# Reshaping a Nanobody Against a Peptidase A2 Domain-Containing Protein

The target is a peptidase A2 domain-containing protein from the Parcubacteria group.

Target sequence: MKFQYKRLSSGIERPIIPIELLNGAERINYYALVDSGADISIFPGEIGELLGINVPSGKRDTIGGIVEGETRSFFIHPISFKVGGWRYDNVPVGFMPDLSKVGYGVLGQHGFFNFFVVKFTFSKREVELKDIGRS

Starting nanobody, the first reference: QVQLVESGGGLVQAGGSLRLSCAASGFTVSDTYMWWYRQAPGKEREWVAAISPDSSRTWYADSVKGRFTISRDNAKNTVYLQMNSLKPEDTAVYYCNVEVALSPFSGRDYWGQGTQVTVSA

Folding the sequences together gives this model.
């Protein structure tokens, strides 16, 4: 399945794709950056709230720990997601409070890239996903 | 200089009530999520309650839901934890916490020194 890059208000084009997030009967359509440099997928805590998740009750972890004392906390919860009509269940995802102003989440190595061969063709502003099965 | 100062702890009988205060300086509490944690002797610190910047949302650990209420007074730059129907299991040092964002994925974590709550049987 193929997606066009999304143009941000700054004029920058990024591989931000539509994604459906699910928890039980709750679902929400959102956007996320396909980011091979991210260890885990992260979405705004507000998105977790709309999915009926008690966000702070998840396991707390941090990112940005390379610079001394400069980290952000997120809370891990298992959810489901759909992309291109395909559903993936029991996916660990981080929810980060005060991230909703960015307007999109991040799809990372664990919980996304382990399901897909991901091909970026920057000259076409295109990202392609091929399901390789579950690891 | 970000500072958090907890107060209002003490000794109380089971079934009693206390209100904790967290006075903040060096940032505006209405711009941030604010958190309460607690740590009993020999145990890991555990999350208790949280409040959103606009106060429209509050969250509670299952162990305190229905008994504790988090609130804020933006004019005093202060966050409160109203603790009702206290149990001996609520005995802990209570900390308020803020994470001040530097960028979407970078920030700094600040903790108060804590206030002791002791609930006698």
């Amino acid at each position: 399945m193929k997606f066009q890059y999304k143009r941000l208000s700054s004029g920058i084009e990024r591989p931000i794709i539509p994604i459906e997030l699910l928890n039980g009967a709750e679902r929400i359509n959102y956007y996320a950056l396909v980011d091979s440099g991210a260890d885990i997928s992260i979405f705004p805590g507000e998105i977790g709230e709309l999915l009926g998740i008690n966000v702070p009750s998840g396991k707390r972890d941090t990112i940005g720990g390379i610079v001394e004392g400069e980290t952000r906390s997120f809370f891990i919860h298992p959810i489901s997601f759909k992309v291109g009509g395909w559903r993936y269940d029991n996916v660990p995802v981080g929810f980060m409070p005060d991230l909703s102003k960015v307007g999109y989440g991040v799809l990372g190595q664990h919980g996304f890239f382990n399901f897909f061969v991901v091909k970026f063709t920057f000259s076409k502003r295109e990202v392609e996903l091929k399901d390789i099965g579950r690891s | 200089q970000v500072q958090l100062v907890e107060s209002g702890g003490g000794l109380v009988q089971a079934g009693g009530s206390l209100r904790l205060s967290c006075a903040a300086s060096g940032f505006t509490v209405s711009d941030t999520y604010m958190w309460w944690y607690r740590q009993a002797p020999g145990k890991e610190r555990e999350w208790v309650a949280a409040i959103s910047p606009d106060s429209s949302r509050t969250w509670y650990a299952d162990s305190v839901k229905g008994r504790f209420t988090i609130s804020r007074d933006n004019a005093k730059n202060t966050v409160y934890l109203q603790m009702n129907s206290l149990k001996p299991e609520d005995t802990a040092v209570y900390y308020c916490n803020v994470e001040v964002a530097l960028s979407p994925f970078s920030g700094r974590d600040y903790w108060g020194q804590g206030t002791q709550v002791t609930v006698s049987a």

Every structure and every outcome below is computed, and no experiment has confirmed any of them. Residues are numbered sequentially along each chain.

## Phe105 to Trp

Logged: Phe105 to Trp, in the binder's CDR3. Predicted affinity for the target: improved. This design becomes the reference.

Phe105 packs against the target's Met96 and Leu99. Trp105 keeps both and adds Ile42 and Val106, two more nonpolar target residues. The likely reason is size: a larger aromatic side chain can cover more of a greasy surface. Elsewhere, the binder's Arg57 gains a salt bridge with the target's Glu49, which may also contribute.

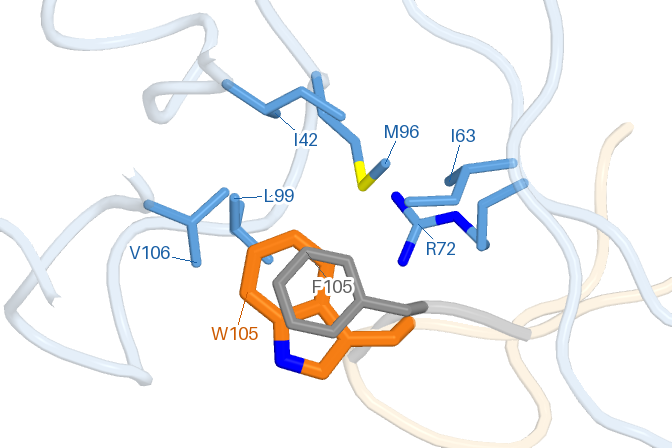
Close-up of Phe105 to Trp, with the old side chain in gray, the new one in orange and target residues including Ile42, Met96, Leu99 and Val106 in blue. Throughout, dashed lines are the polar contacts of just the one model drawn; the discussion ignores those that don't recur across predictions.

## Glu99 to Thr with Gly107 to Ser

Relative to the reference, Glu99 to Thr together with Gly107 to Ser makes the predicted interaction with the target much weaker. The reference stays as it was.

Both positions are in CDR3. In the reference, Glu99 forms a salt bridge with the target's Arg72 and hydrogen bonds with Ser73, while Gly107 pairs backbone to backbone with the target's Thr71. For the new design the model settles on no reliable pose, so its contacts cannot be read. Thr carries no charge and cannot replace the salt bridge, which probably hurts, but the two substitutions are not separated here.

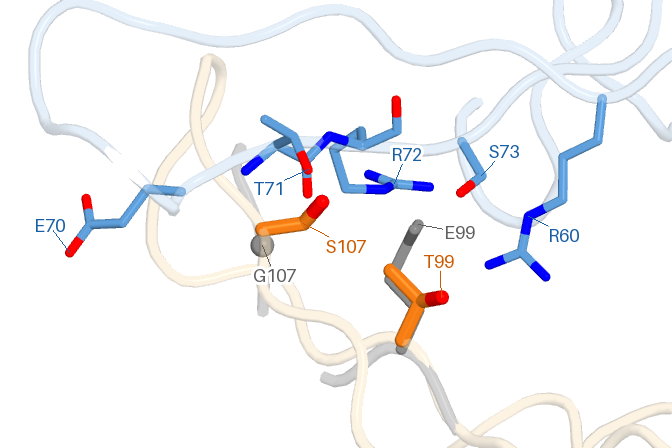
Close-up of Glu99 to Thr and Gly107 to Ser, laid onto the earlier design's pose, with target residues including Arg72, Ser73 and Thr71.

## Ala50 to Arg

The Ala50 to Arg variant is predicted to be a far weaker binder than the reference, which is kept.

Ala50 belongs to CDR2 and makes only a marginal contact with the target's Pro56. With Arg in its place, the predicted pose is no longer trustworthy. A plausible reason is bulk: Arg is long and charged, and it replaces one of the smallest side chains at a spot beside a nonpolar proline.

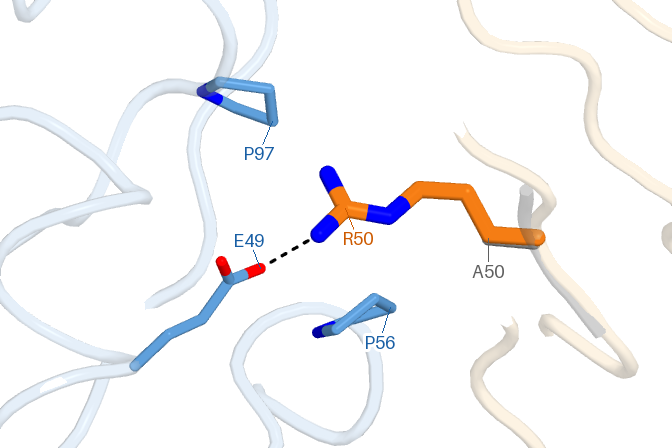
Close-up of Ala50 to Arg, with the target's Glu49, Pro56 and Pro97.

## Gly107 to Phe

Introducing Phe in place of Gly107 is predicted to lower binding to the target by a large margin. The reference does not change.

This is the CDR3 glycine whose backbone hydrogen bonds with the backbone of the target's Thr71. Here it is altered alone, so the loss belongs to this substitution. The model offers no dependable pose for the result. Glycine has no side chain, and a bulky aromatic ring probably needs room that this close backbone pairing does not leave.

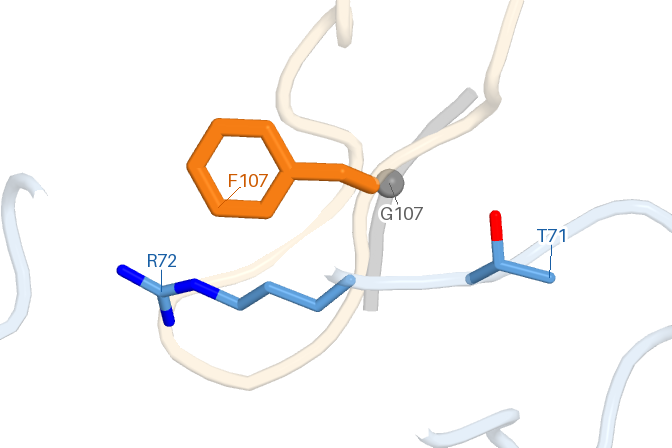
Close-up of Gly107 to Phe, with the target's Thr71 and Arg72.

## Ser103 to Asp with Gly107 to Ala

My guess, following the prediction, is that Ser103 to Asp combined with Gly107 to Ala weakens binding severely. The reference is retained.

Ser103, also in CDR3, has only a slight contact with the target's Arg72, and Gly107 holds its backbone pairing with Thr71. Once both are changed, no binding pose can be relied on. An acidic Asp near a basic Arg should be compatible on charge alone, so the added methyl group at position 107 is the likelier problem. The pair does not prove it.

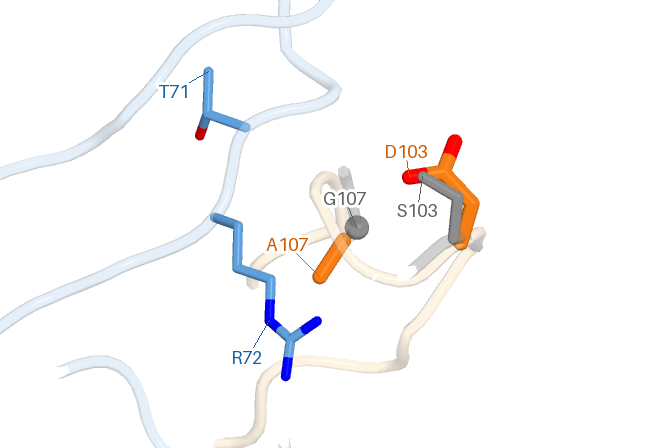
Close-up of Gly107 to Ala and Ser103 to Asp, with the target's Thr71 and Arg72.

## Gly107 to Arg

Logged: Gly107 to Arg. Predicted affinity for the target: much worsened. The reference stands.

As before, the starting point is the backbone pairing between the binder's Gly107 and the target's Thr71, and again the substituted design yields no pose worth interpreting. Arg is polar and charged where Phe is nonpolar, yet both fare very badly alone. What they share is a large side chain, so size seems a better explanation than polarity.

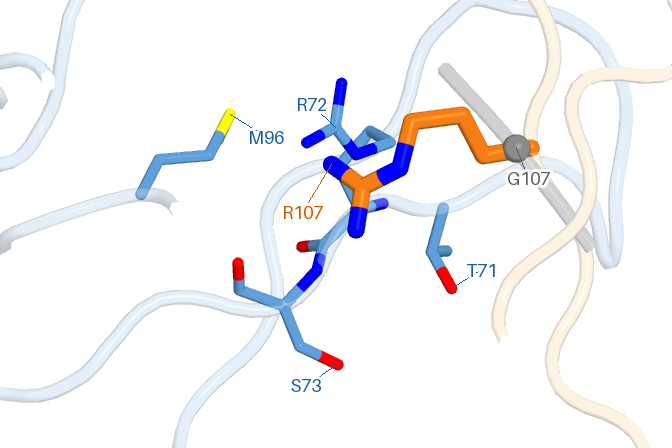
Close-up of Gly107 to Arg, laid onto the earlier design's pose, with the target's Thr71, Arg72, Ser73 and Met96.

## Thr32 to Asn with Arg57 to Lys

Relative to the reference, Thr32 to Asn together with Arg57 to Lys makes the predicted interaction with the target stronger. Both substitutions are carried forward in the new reference.

Thr32, in CDR1, has no lasting contact with the target, and neither does Asn32. In CDR2, Arg57 packs against the target's Glu49 and forms a salt bridge with it. Lys57 does the same, as expected when one basic side chain replaces another. Elsewhere, the binder's Glu99 gains a salt bridge with the target's Arg60, while Asn97 loses its hydrogen bond to that same arginine. These contacts do not clearly account for the gain, and neither substitution can claim it.

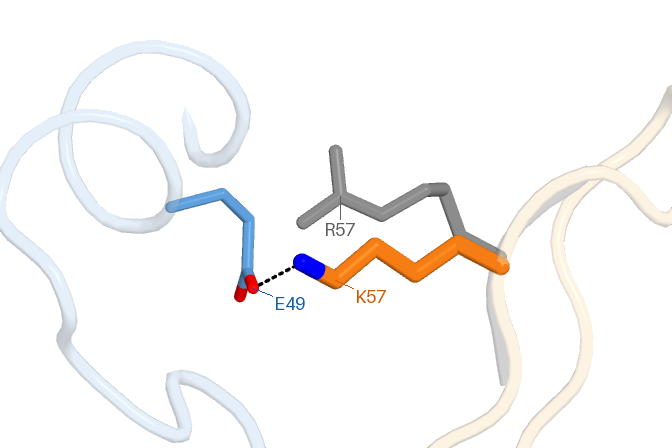
Close-up of Arg57 to Lys, with the target's Glu49.

## Asn97 to Ser

The Asn97 to Ser variant is predicted to be a far weaker binder than the reference, which remains in place.

Asn97 sits in CDR3 and touches the target's Arg60 only lightly in the reference. Ser97 has no lasting contact at all. Two other links vanish as well: the hydrogen bond from the binder's Trp59 to the target's Glu49, and the salt bridge between Glu99 and Arg60. Ser is polar but shorter than Asn, so it may fall short of Arg60. The direct contact is small for so large a loss, and the wider changes probably matter too.

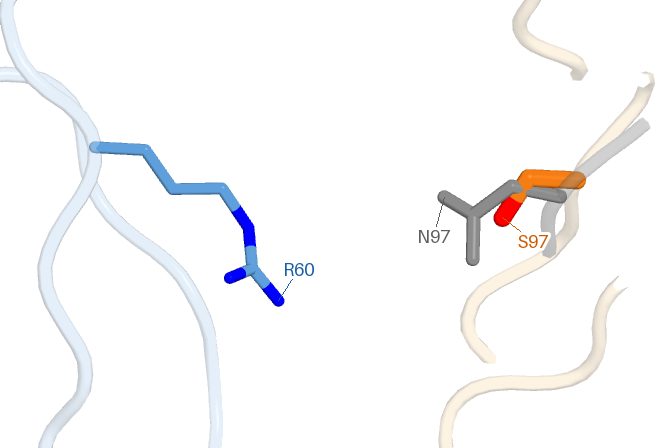
Close-up of Asn97 to Ser, with the target's Arg60.

## Trp59 to Tyr with Asp109 to Tyr

Introducing Tyr at both Trp59 and Asp109 is predicted to lower binding to the target sharply. The reference is unchanged.

Trp59, in CDR2, packs on the target's Glu49 and Pro56 and hydrogen bonds to Glu49; Tyr59 keeps all of this. In CDR3, Asp109 makes a salt bridge with the target's Arg60, whereas Tyr109 packs on that residue and hydrogen bonds to it. Glu99 also loses its own salt bridge with Arg60, although the binder's Arg108 now packs on the target's Glu70. Losing negative charge around Arg60 is a reasonable suspect, but the smaller ring at position 59 cannot be excluded.

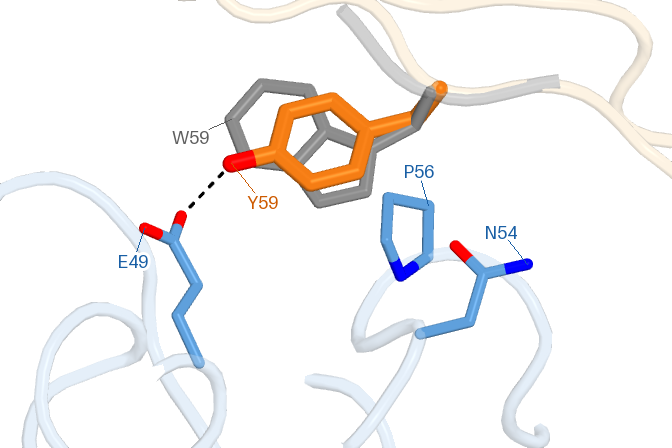
Close-up of Trp59 to Tyr, with the target's Glu49, Asn54 and Pro56.

## Ser106 to Thr

My guess, in line with the prediction, is that Ser106 to Thr leaves binding about unchanged. The reference is kept.

Ser106, in CDR3, packs on the target's Glu70. Thr106 spreads into faint contacts with Gly65, Glu70, Thr71 and Arg72. Arg108 gains packing on Glu70, while Lys57 loses its salt bridge with Glu49. Ser and Thr are both small and carry a hydroxyl, which fits the modest effect, and the gains and losses elsewhere may offset each other.

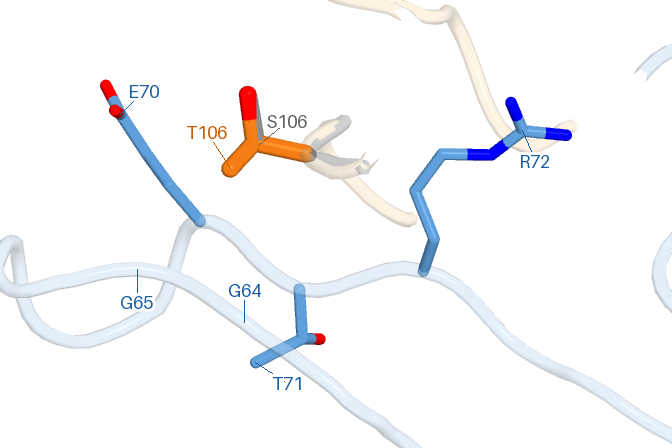
Close-up of Ser106 to Thr, with the target's Gly64, Gly65, Glu70, Thr71 and Arg72.

## Ser106 to Asn with Gly107 to Ala

Logged: Ser106 to Asn and Gly107 to Ala. Predicted affinity for the target: much worsened. The reference holds.

These CDR3 neighbors begin with Ser106 packing on the target's Glu70 and Gly107 paired with Thr71 through the backbone. The altered design has no pose firm enough to show what replaces those contacts. Because position 106 accepts Thr, the Ala at position 107 draws more suspicion. Asn is a different side chain, though, and its share remains unknown.

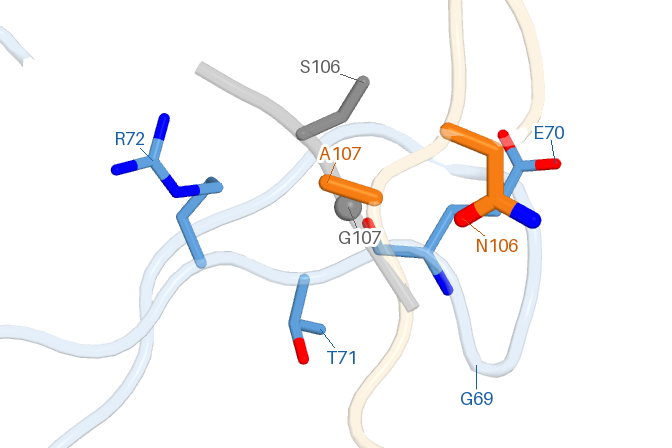
Close-up of Gly107 to Ala and Ser106 to Asn, laid onto the earlier design's pose, with the target's Gly69, Glu70, Thr71 and Arg72.

## Lys57 to Asn with Glu99 to Trp

Relative to the reference, Lys57 to Asn together with Glu99 to Trp makes the predicted interaction with the target much weaker. The reference is not replaced.

In the reference, the binder's Lys57 makes a salt bridge with the target's Glu49, and Glu99 bridges to both Arg60 and Arg72 while hydrogen bonding with Ser73. The model cannot place the substituted design with confidence. Both new side chains are uncharged, so neither can form the salt bridge of the residue it replaces. That probably explains much of the loss, though not how it divides between them.

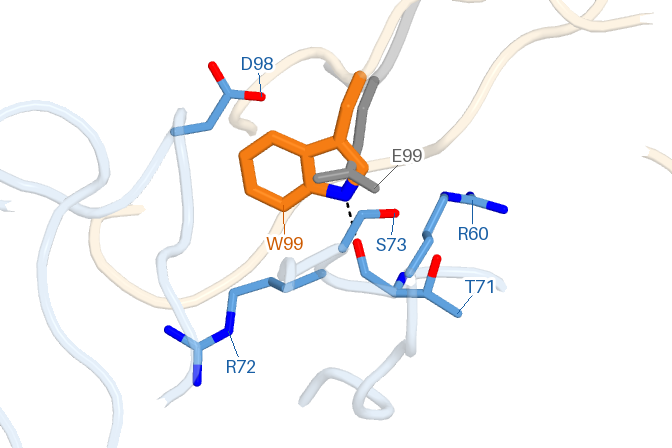
Close-up of Glu99 to Trp, with the target's Arg60, Thr71, Arg72, Ser73 and Asp98.

## Trp105 to Phe

The Trp105 to Phe variant is predicted to be a weaker binder than the reference, which stays.

This substitution restores the starting residue in a changed background. Trp105 packs on the target's Ile42, Met96, Leu99 and Val106; Phe105 keeps only Met96 and Leu99. The smaller ring probably covers less of the nonpolar surface, mirroring the effect seen when Trp was introduced.

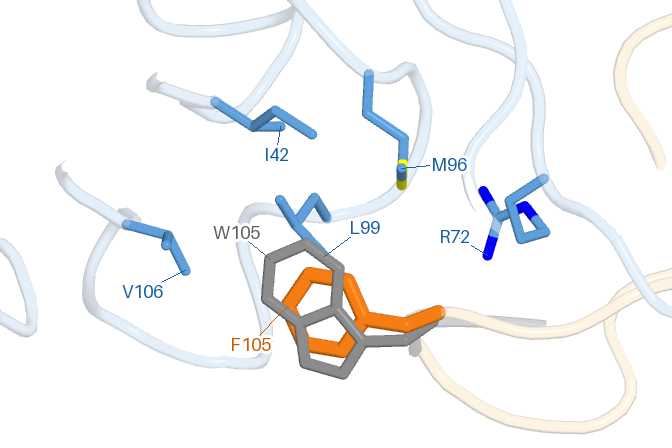
Close-up of Trp105 to Phe, with the target's Ile42, Arg72, Met96, Leu99 and Val106.

## Ala101 to Ile

Introducing Ile in place of Ala101 is predicted to raise binding to the target. This design becomes the new reference.

Ala101, in CDR3, has only a glancing contact with the target's Arg72. Ile101 packs on both Arg72 and Asp98, presumably because its larger side chain offers more surface. The binder's Ser106 also gains a hydrogen bond to Glu70, while Glu99 loses its salt bridge with Arg60. The gain therefore comes despite the loss of one charged contact.

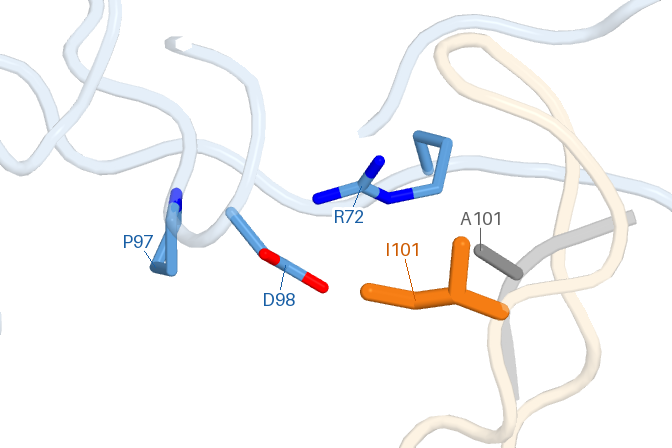
Close-up of Ala101 to Ile, with the target's Arg72, Pro97 and Asp98.

## Val29 to Phe with Ser103 to Asp

My guess, as the prediction has it, is that Val29 to Phe combined with Ser103 to Asp leaves binding about unchanged. The reference is kept.

Val29, in CDR1, has no lasting contact with the target, and Phe29 finds none. Ser103 and Asp103 alike graze the target's Arg72. Elsewhere, the binder's Tyr37 loses its hydrogen bond to Arg60. Little changes at the substituted positions themselves, which fits the flat outcome.

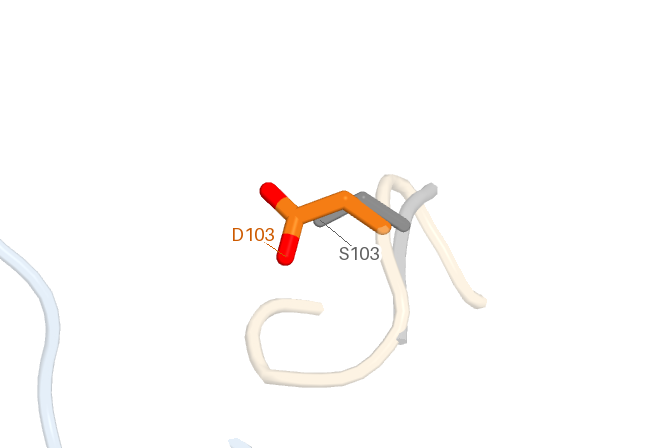
Close-up of Ser103 to Asp, with no target residue close enough to be drawn.

## The overall best design

The best design is the one that introduced Ile101. It also carries Asn32, Lys57 and Trp105, and is predicted to bind far better than the starting nanobody, with moderate confidence in its modelled interface.

Final sequence: QVQLVESGGGLVQAGGSLRLSCAASGFTVSDNYMWWYRQAPGKEREWVAAISPDSSKTWYADSVKGRFTISRDNAKNTVYLQMNSLKPEDTAVYYCNVEVILSPWSGRDYWGQGTQVTVSA

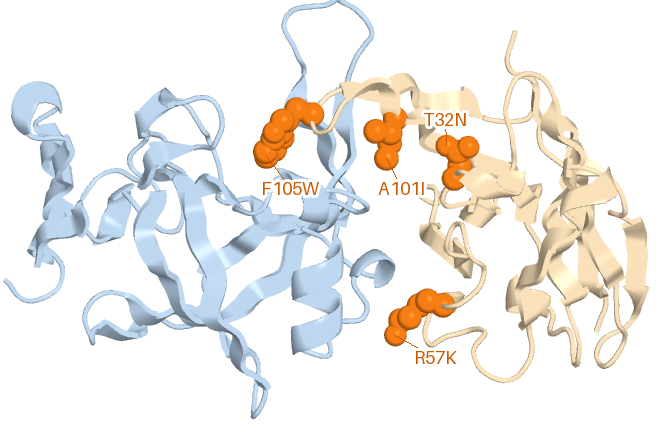
The whole final complex, with the target in pale blue, the binder in pale orange and the side chains that differ from the start shown as orange spheres.

## What this target wants from a binder

The predictions favor a large aromatic side chain at position 105, facing the target's Ile42, Met96, Leu99 and Val106. Trp does better than Phe in both directions of the exchange. At position 101, a mid-sized nonpolar side chain such as Ile is preferred to Ala.

Position 107 is best left as glycine. Phe and Arg each fail there alone, and Ser and Ala appear only in pairs that also fare very badly. The Ala case is strengthened by Asp103, which is tolerated without it, though in a later background.

Charge should complement the target. An acidic residue at 99 suits Arg72, and one at 109 suits Arg60, although the unfavorable substitutions at both positions came in pairs. A basic residue at 57 suits Glu49, but that salt bridge can disappear without a clear penalty.

Keep Asn97, since even Ser is costly, and keep position 50 small, avoiding a long charged side chain. Position 106 accepts Ser or Thr. Trp59 is the cautious choice, as its replacement by Tyr was never tested alone.